# Shaping a nanobody against ribosome-recycling factor

The nanobody covers a helical surface of ribosome-recycling factor from Actinomycetes, where hydrophobic side chains lie among lysines, glutamates and histidines. All structures and binding effects described here are computed, so however plausible, they are not measurements.

Target sequence: MASIEKALRDSDLGVNPGNDGVVIRVTLPSLTEERRKEYIKVAHHKAEDARVSIRNIRRNAKEALDKLSKAGGVGEDEISRAEKELDKVTTDHIDKVDESLKHKEVELLEV

Starting nanobody: QVQLQESGGGLVQPGGSLRLSCAASGFTDRTDAAGWFRQAPGKEREFVAASSWKGDYTNYADSVKGRFTISTDNAKNTVYLQMNSLNSGDTAVYYCAALSYTPDPSGKDEVSIYWGQGTQVTVSS

A model of the two together, with the target as the first chain:
Amino acid sequence: MASIEKALRDSDLGVNPGNDGVVIRVTLPSLTEERRKEYIKVAHHKAEDARVSIRNIRRNAKEALDKLSKAGGVGEDEISRAEKELDKVTTDHIDKVDESLKHKEVELLEV
Amino acid sequence: QVQLQESGGGLVQPGGSLRLSCAASGFTDRTDAAGWFRQAPGKEREFVAASSWKGDYTNYADSVKGRFTISTDNAKNTVYLQMNSLNSGDTAVYYCAALSYTPDPSGKDEVSIYWGQGTQVTVSS
């Protein structure tokens, strides 16, 4: 308990939990704005990570379809249909990521 | 240099309507989202409404849901706030805000939030 209180006193100049705290009166007119900007950057980076992952899954699936085509046990029409379905699912997921990012930006403007 | 200019404020009777406009100029990048805030005398600025720039996703403060409608016009770089069924609690200076994200290949992405100068809305009997 005492070591936790000491860590709080040592970690920040603003508030002292032991009641001897220094209230730093700062004009932070954009404190919420700076935090909002940070979260928007994070949302954009997470969206890009998701898009990269979706593209990697597409690449691996297309490679598997190419191997099936060369093995000769599956017709070219079936491979072609599978490739079209892969493209559709990929596009649908990319669109959902972009939609989620857009919704998060609107939500972060709210806060 | 981005500038936001609000217009459409004024004096209105309870139950009346106003439509605010916010024209954005000086954008070299697209705006990702836009919104409206308001500040009554002696109070903190509060959120009113926000929209994605395409207008396909919107959010509203609980106190204005069903009475206010936000909309956008991409061709004119303008966001609107239609305010219906106004009451004295809606009296405030209304501010337009716009959010822009600029990716940077070096990883120094930039987020900018632009604010207008405000337009006064007064609801009084």

Numbering is sequential along each chain, with no antibody scheme applied. Each mutant is made from the baseline, the best design so far.

## 1. Thr31→Ile

Binder Thr31, in CDR1, has no steady target contact. Is it true that Thr31→Ile would leave binding unaffected?

Prediction: No, binding is expected to rise. Isoleucine makes no steady contact either, and binder Tyr101 stops resting against target Lys41, so the contacts do not explain the gain. This mutant becomes the baseline.

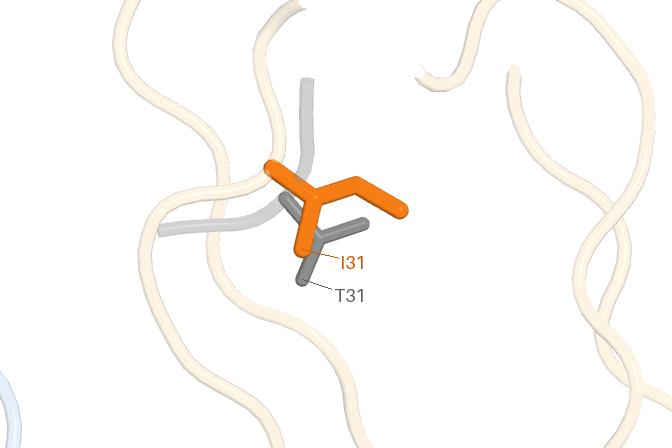
Thr31→Ile, with the old side chain gray and the new one orange; target residues, otherwise blue, are too distant to be drawn. Throughout, dashed lines are the polar contacts of just the one model drawn; the text goes by what most predictions agree on, which may be fewer bonds.

## 2. Asp32→Asn and Asp109→His

In CDR1, Asp32 lies against the like-charged target Glu105. In CDR3, Asp109 has a backbone hydrogen bond with target Lys41 and also hydrogen-bonds to His45. Judge the Asp32→Asn, Asp109→His mutant: does binding drop?

Prediction: No, modelled binding holds about steady. Asn32 hydrogen-bonds to target Glu105, and binder Tyr57 to target Glu107, but His109 only grazes Lys41. Relieved repulsion may offset the lost bonds. Neither mutation is kept.

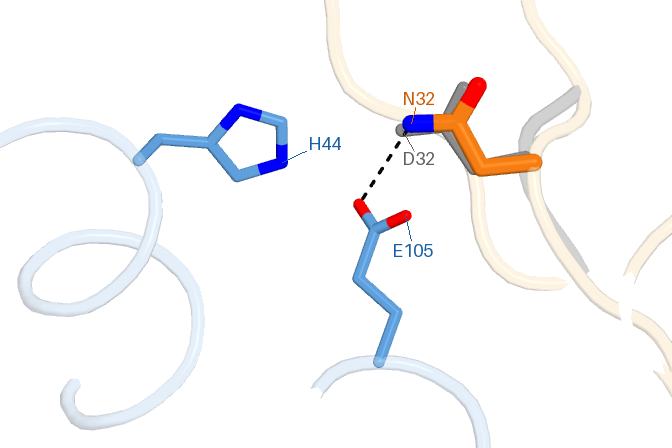
Asp32→Asn beside target His44 and Glu105.

## 3. Gly35→Ser and Tyr101→Leu

Gly35 in CDR1 brushes target Leu109, while Tyr101 in CDR3 rests on target His44. How would binding shift if the binder took on Gly35→Ser and Tyr101→Leu?

Prediction: It would likely weaken greatly. The mutant cannot be placed reliably on the target. Losing the aromatic ring or crowding position 35 could be responsible, and both mutations are dropped.

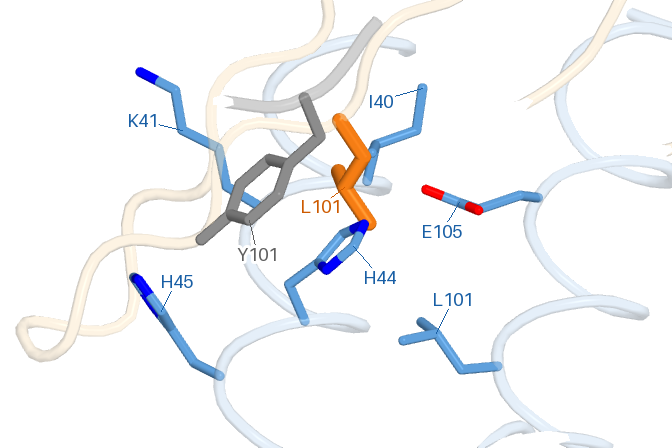
Tyr101→Leu, laid onto the baseline's pose, near target Lys41, His44 and Glu105.

## 4. Tyr57→His

Tyr57 in CDR2 lies across target Lys102, His103 and Val106. Is it true that Tyr57→His would leave binding unaffected?

Prediction: No, binding is expected to drop. The new contacts are uncertain, but a smaller, more polar ring may cover this stretch of helix less well. Tyrosine stays.

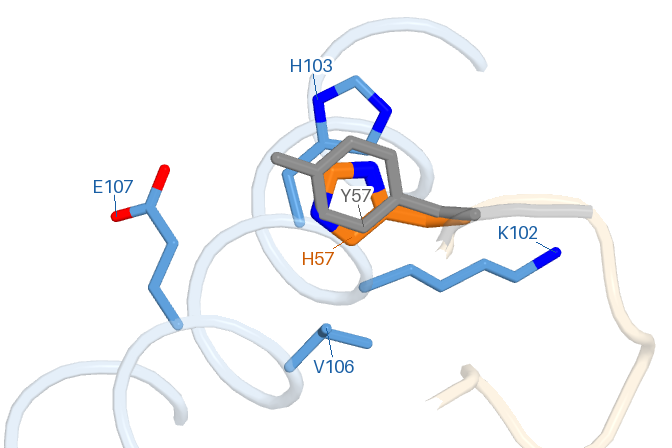
Tyr57→His with target Lys102, His103, Val106 and Glu107.

## 5. Tyr57→Leu

Tyr57→Leu replaces the same ring over target Lys102, His103 and Val106 with an aliphatic side chain. Judge this mutant: does binding drop?

Prediction: Yes, computed binding drops, and no dependable arrangement emerges. Together with the histidine result, this suggests that the patch suits a broad aromatic face. The baseline stands.

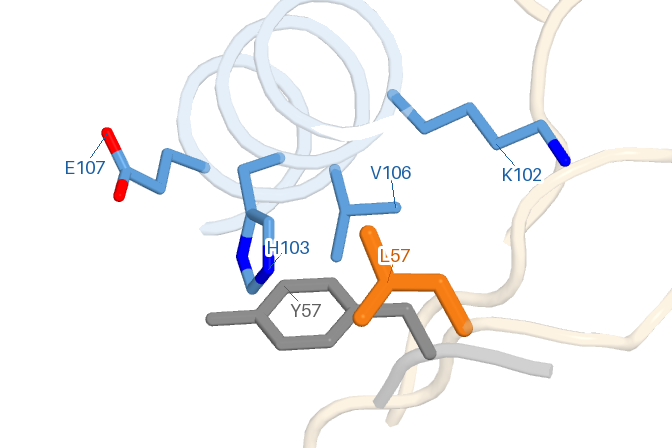
Tyr57→Leu with target Lys102, His103, Val106 and Glu107.

## 6. Val111→Asp

Val111 in CDR3 nestles among target Lys37, Ile40 and Lys41. How would binding shift if the binder took on Val111→Asp?

Prediction: It would likely weaken sharply, leaving the binding geometry unresolved. Although lysines can attract an acid, valine probably uses their hydrocarbon stems and Ile40, where burying a charge is costly. Valine is retained.

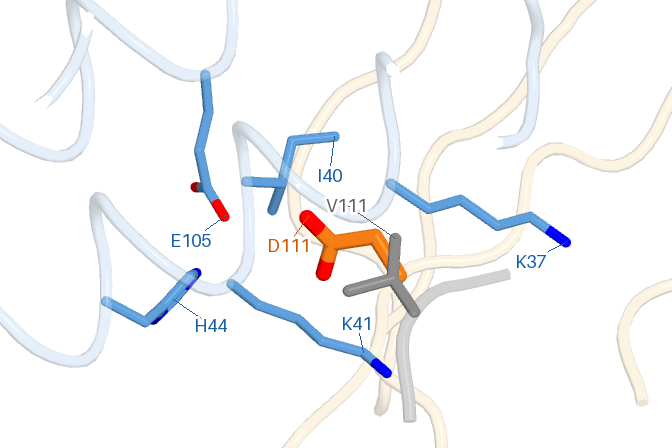
Val111→Asp, laid onto the baseline's pose, near target Lys37, Ile40 and Lys41.

## 7. Ser51→Met and Ile113→Lys

Ser51 in CDR2 skims target Val106, and Ile113 in CDR3 meets target Glu33, Arg36 and Lys37. Is it true that Ser51→Met with Ile113→Lys would leave binding unaffected?

Prediction: No, modelled binding falls. Without a trustworthy structure, the cause is open: lysine may be repelled by Arg36 and Lys37, or methionine may be too bulky. Neither is carried forward.

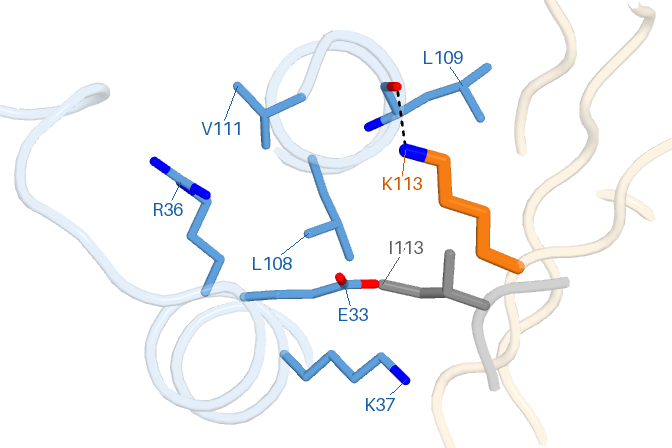
Ile113→Lys near target Glu33, Arg36 and Lys37.

## 8. Ile113→Thr

Ile113→Thr shortens the binder side chain lying against target Glu33, Arg36 and Lys37. Judge this mutant: does binding drop?

Prediction: Yes, it is expected to drop. The binder's placement is unclear, but the smaller, more polar threonine probably offers less surface to those residues' carbon chains. The mutation is discarded.

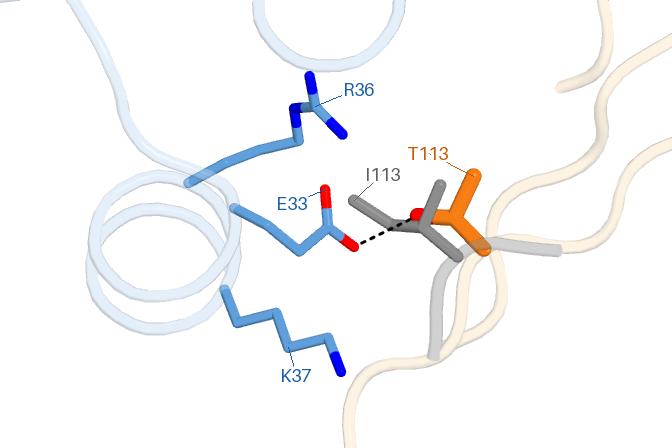
Ile113→Thr beside target Glu33, Arg36 and Lys37.

## 9. Leu99→Phe

Leu99 in CDR3 fits between target Ile40, Glu105 and Leu109. How would binding shift if the binder took on Leu99→Phe?

Prediction: It would likely weaken. No reliable contacts can be assigned, though a rigid ring may be too large for a space that leucine already fills. Leucine stays.

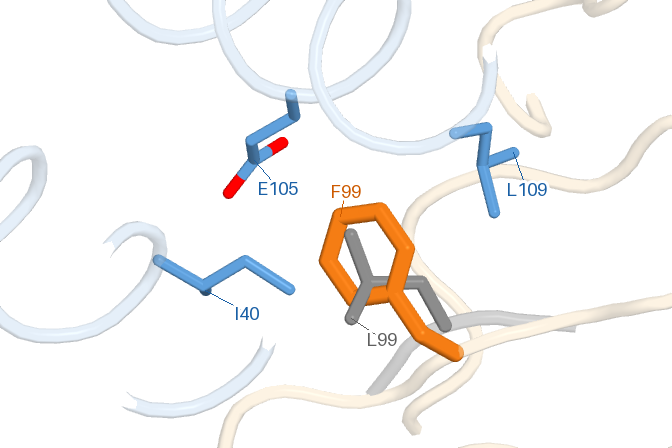
Leu99→Phe among target Ile40, Glu105 and Leu109.

## 10. Asp32→Arg

Binder Asp32 still holds its negative charge against target Glu105. Is it true that Asp32→Arg would leave binding unaffected?

Prediction: No, computed binding rises. Arg32 forms a salt bridge with Glu105 and also lies against target His44. Turning repulsion into attraction, with added reach, plausibly explains the gain. Arg32 joins Ile31 in the baseline.

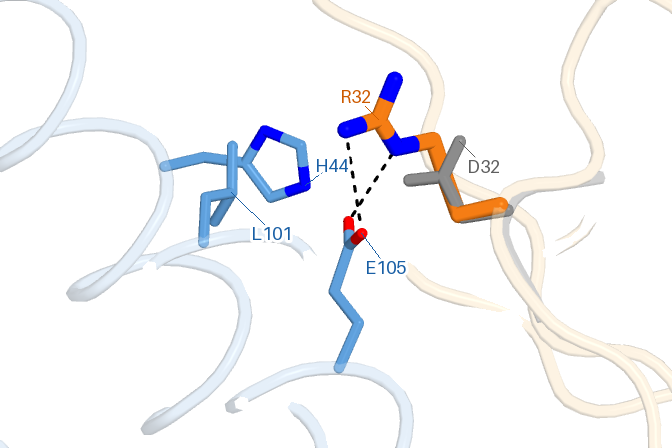
Asp32→Arg with target His44, Leu101 and Glu105.

## 11. Tyr101→Asp

Binder Tyr101 leans on target His44. Judge the Tyr101→Asp mutant: does binding drop?

Prediction: Yes, modelled binding drops steeply, with no well-defined complex. Aspartate probably cannot replace the ring's broad contact, and its charge is costly to shield from water. The baseline keeps tyrosine.

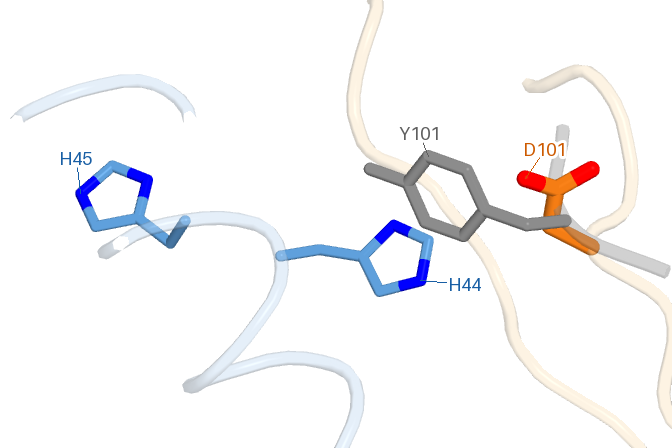
Tyr101→Asp beside target His44 and His45.

## 12. Asp109→Lys

Binder Asp109 has a hydrogen bond with target His45 and a backbone one with Lys41. How would binding shift if the binder took on Asp109→Lys?

Prediction: It would likely weaken. Lys109 gives up those bonds and settles against target His44, which binder Arg32 no longer covers. Binder Leu99 trades target Ile40 for Leu108, and contacts gained elsewhere apparently do not compensate. A positive charge may also sit poorly near Lys41. Aspartate stays.

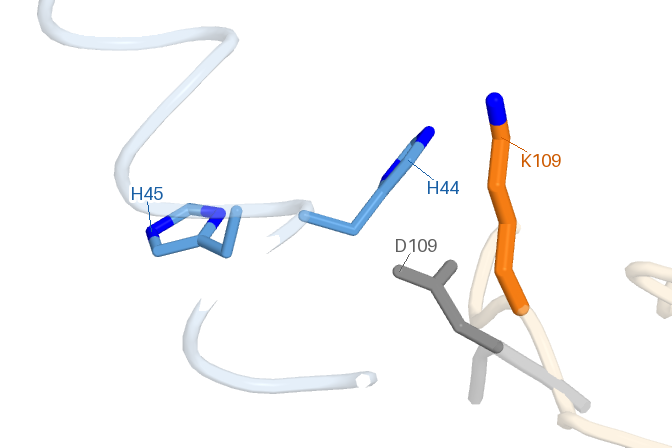
Asp109→Lys near target His44 and His45.

## 13. Ile113→Phe

In the current baseline, binder Ile113 rests only on target Glu33. Is it true that Ile113→Phe would leave binding unaffected?

Prediction: No, binding is expected to rise. Phe113 spans target Glu33, Arg36, Lys37, Ile40 and Leu109, apparently reaching hydrophobic surface that isoleucine misses. This mutant becomes the baseline.

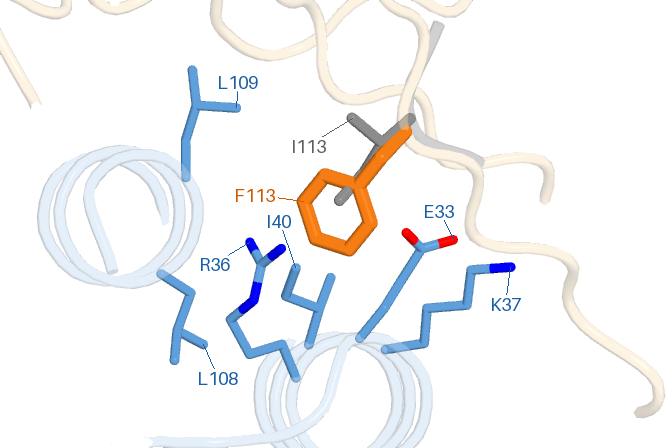
Ile113→Phe among target Glu33, Arg36, Lys37, Ile40 and Leu109.

## 14. Phe113→Asn

Phe113→Asn puts a small amide where the binder's ring covers target Glu33, Arg36, Lys37, Ile40 and Leu109. Judge this mutant: does binding drop?

Prediction: Yes, computed binding drops. Asn113 scarcely reaches Glu33 and Arg36, and binder Leu99 loses target Ile40. The lost packing seems to outweigh new contacts, including a backbone hydrogen bond between binder Val111 and target Lys37. Phenylalanine is retained.

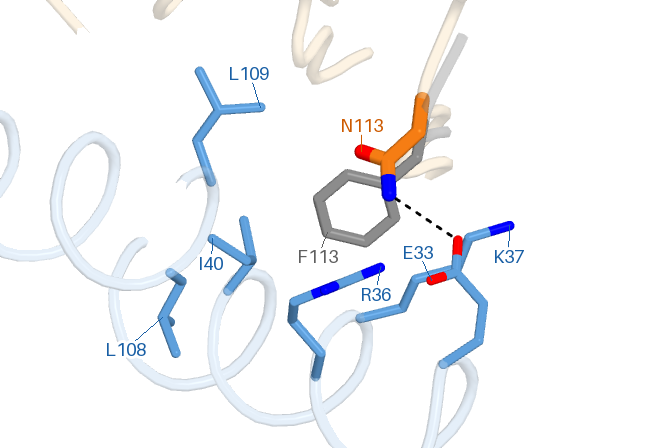
Phe113→Asn with target Glu33, Arg36, Lys37, Ile40 and Leu109.

## 15. Ser51→Thr

Binder Ser51 makes only glancing contact with target Val106. How would binding shift if the binder took on Ser51→Thr?

Prediction: It would probably not shift. Threonine touches Val106 just as lightly, so its extra methyl group seems to add little. The baseline is unchanged.

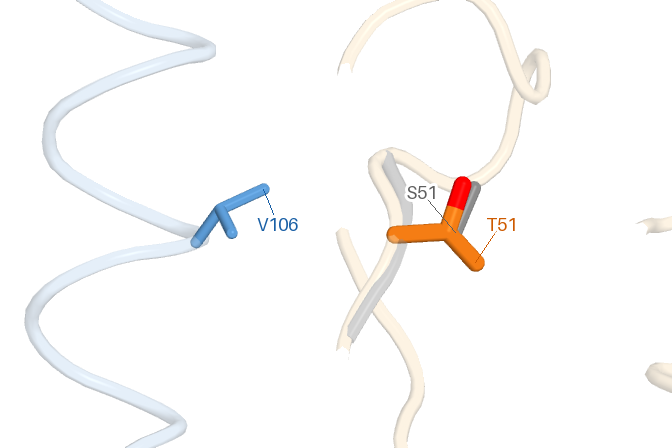
Ser51→Thr beside target Val106.

## 16. Lys54→Ser and Pro103→Arg

Neither Lys54 in CDR2 nor Pro103 in CDR3 contacts the target steadily. Is it true that Lys54→Ser with Pro103→Arg would leave binding unaffected?

Prediction: No, modelled binding rises. Ser54 hydrogen-bonds to target Lys102, while Arg103 brushes target His45. Binder Asp109 exchanges its backbone bond with target Lys41 for packing. The new hydrogen bond and the removal of a positive charge near Lys102 may help, but neither mutation is tested alone. Both enter the baseline.

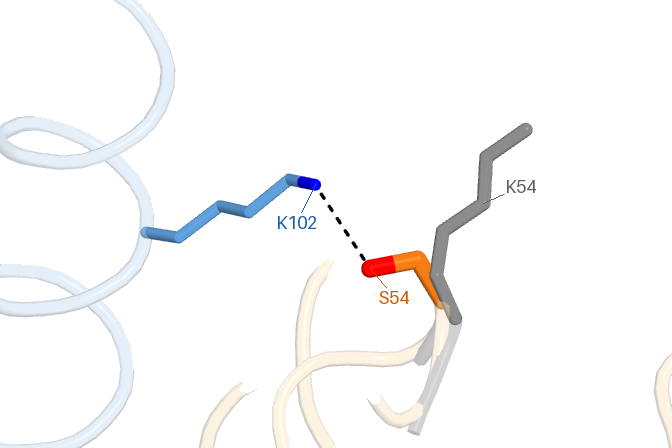
Lys54→Ser beside target Lys102.

## 17. Asp109→Gly and Phe113→Ile

Binder Asp109 engages target Lys41 and His45, while Phe113 covers target Glu33, Arg36, Lys37, Ile40 and Leu109. Judge the Asp109→Gly, Phe113→Ile mutant: does binding drop?

Prediction: Yes, it is expected to drop. Gly109 merely grazes Lys41, Ile113 keeps only Glu33 and Lys37, and framework Phe37 loses target Glu110. The earlier comparison at position 113 implicates the missing ring, while glycine's share is unknown. Neither is kept.

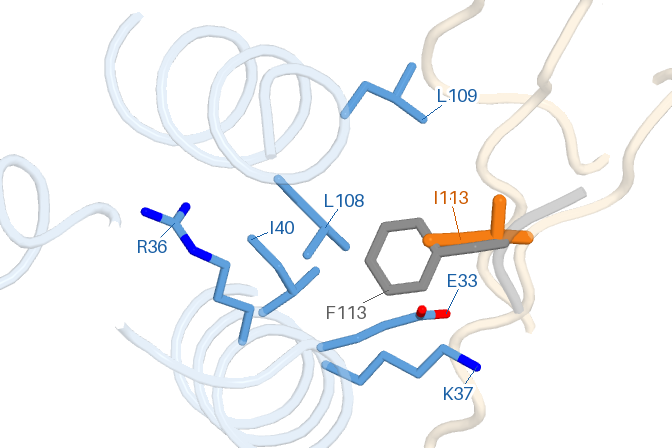
Phe113→Ile near target Glu33, Arg36, Lys37, Ile40 and Leu109.

## 18. Tyr101→Asn

Binder Tyr101 still sits against target His44. How would binding shift if the binder took on Tyr101→Asn?

Prediction: It would likely weaken greatly. Asn101 hydrogen-bonds to target Glu105, but neither it nor binder Arg32 now rests on His44. A polar bond appears to be a poor substitute for aromatic packing here. Tyrosine stays.

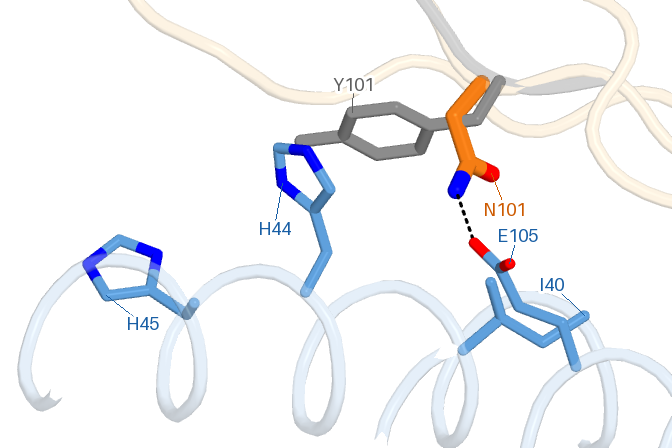
Tyr101→Asn with target Ile40, His44, His45 and Glu105.

## What this target wants from a binder

The best design carries Thr31→Ile, Asp32→Arg, Lys54→Ser, Pro103→Arg and Ile113→Phe. It is predicted to bind far better than the starting nanobody, with moderate confidence in the modelled interface.

Final nanobody: QVQLQESGGGLVQPGGSLRLSCAASGFTDRIRAAGWFRQAPGKEREFVAASSWSGDYTNYADSVKGRFTISTDNAKNTVYLQMNSLNSGDTAVYYCAALSYTRDPSGKDEVSFYWGQGTQVTVSS

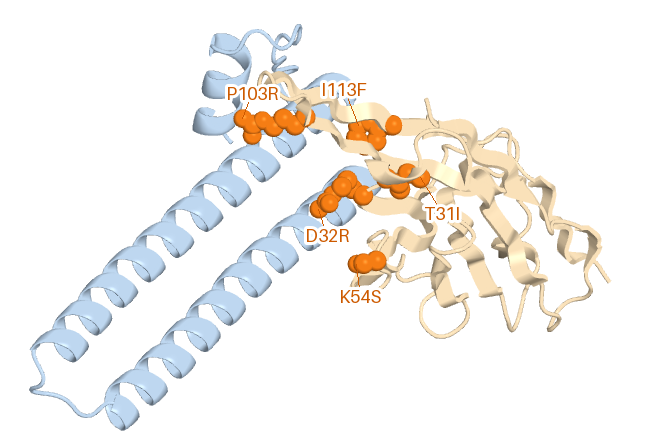
The final complex, with the target pale blue, the binder pale orange and side chains that differ from the start as orange spheres.

The predictions favor an interface carried by well-fitted hydrophobic and aromatic side chains. In CDR3, Leu99, Val111 and Phe113 gather around target Ile40, and Tyr101 covers target His44. In CDR2, Tyr57 covers target His103 and Val106.

Around that core, they favor complementary polar groups: Arg32 facing target Glu105, Asp109 facing target Lys41 and His45, and possibly Ser54 facing target Lys102. Binder Asp56 also forms a salt bridge with Lys102, though no mutant tests it. Ile31 is favored for reasons the contacts do not reveal.

The predictions weigh most heavily against replacing the ring at binder position 101 with a small polar group or putting an acid at 111. They also discourage smaller side chains at 57 and 113, and lysine at 109. Added bulk appears to pay only where there is room: phenylalanine improves predicted binding at 113 but weakens it at 99.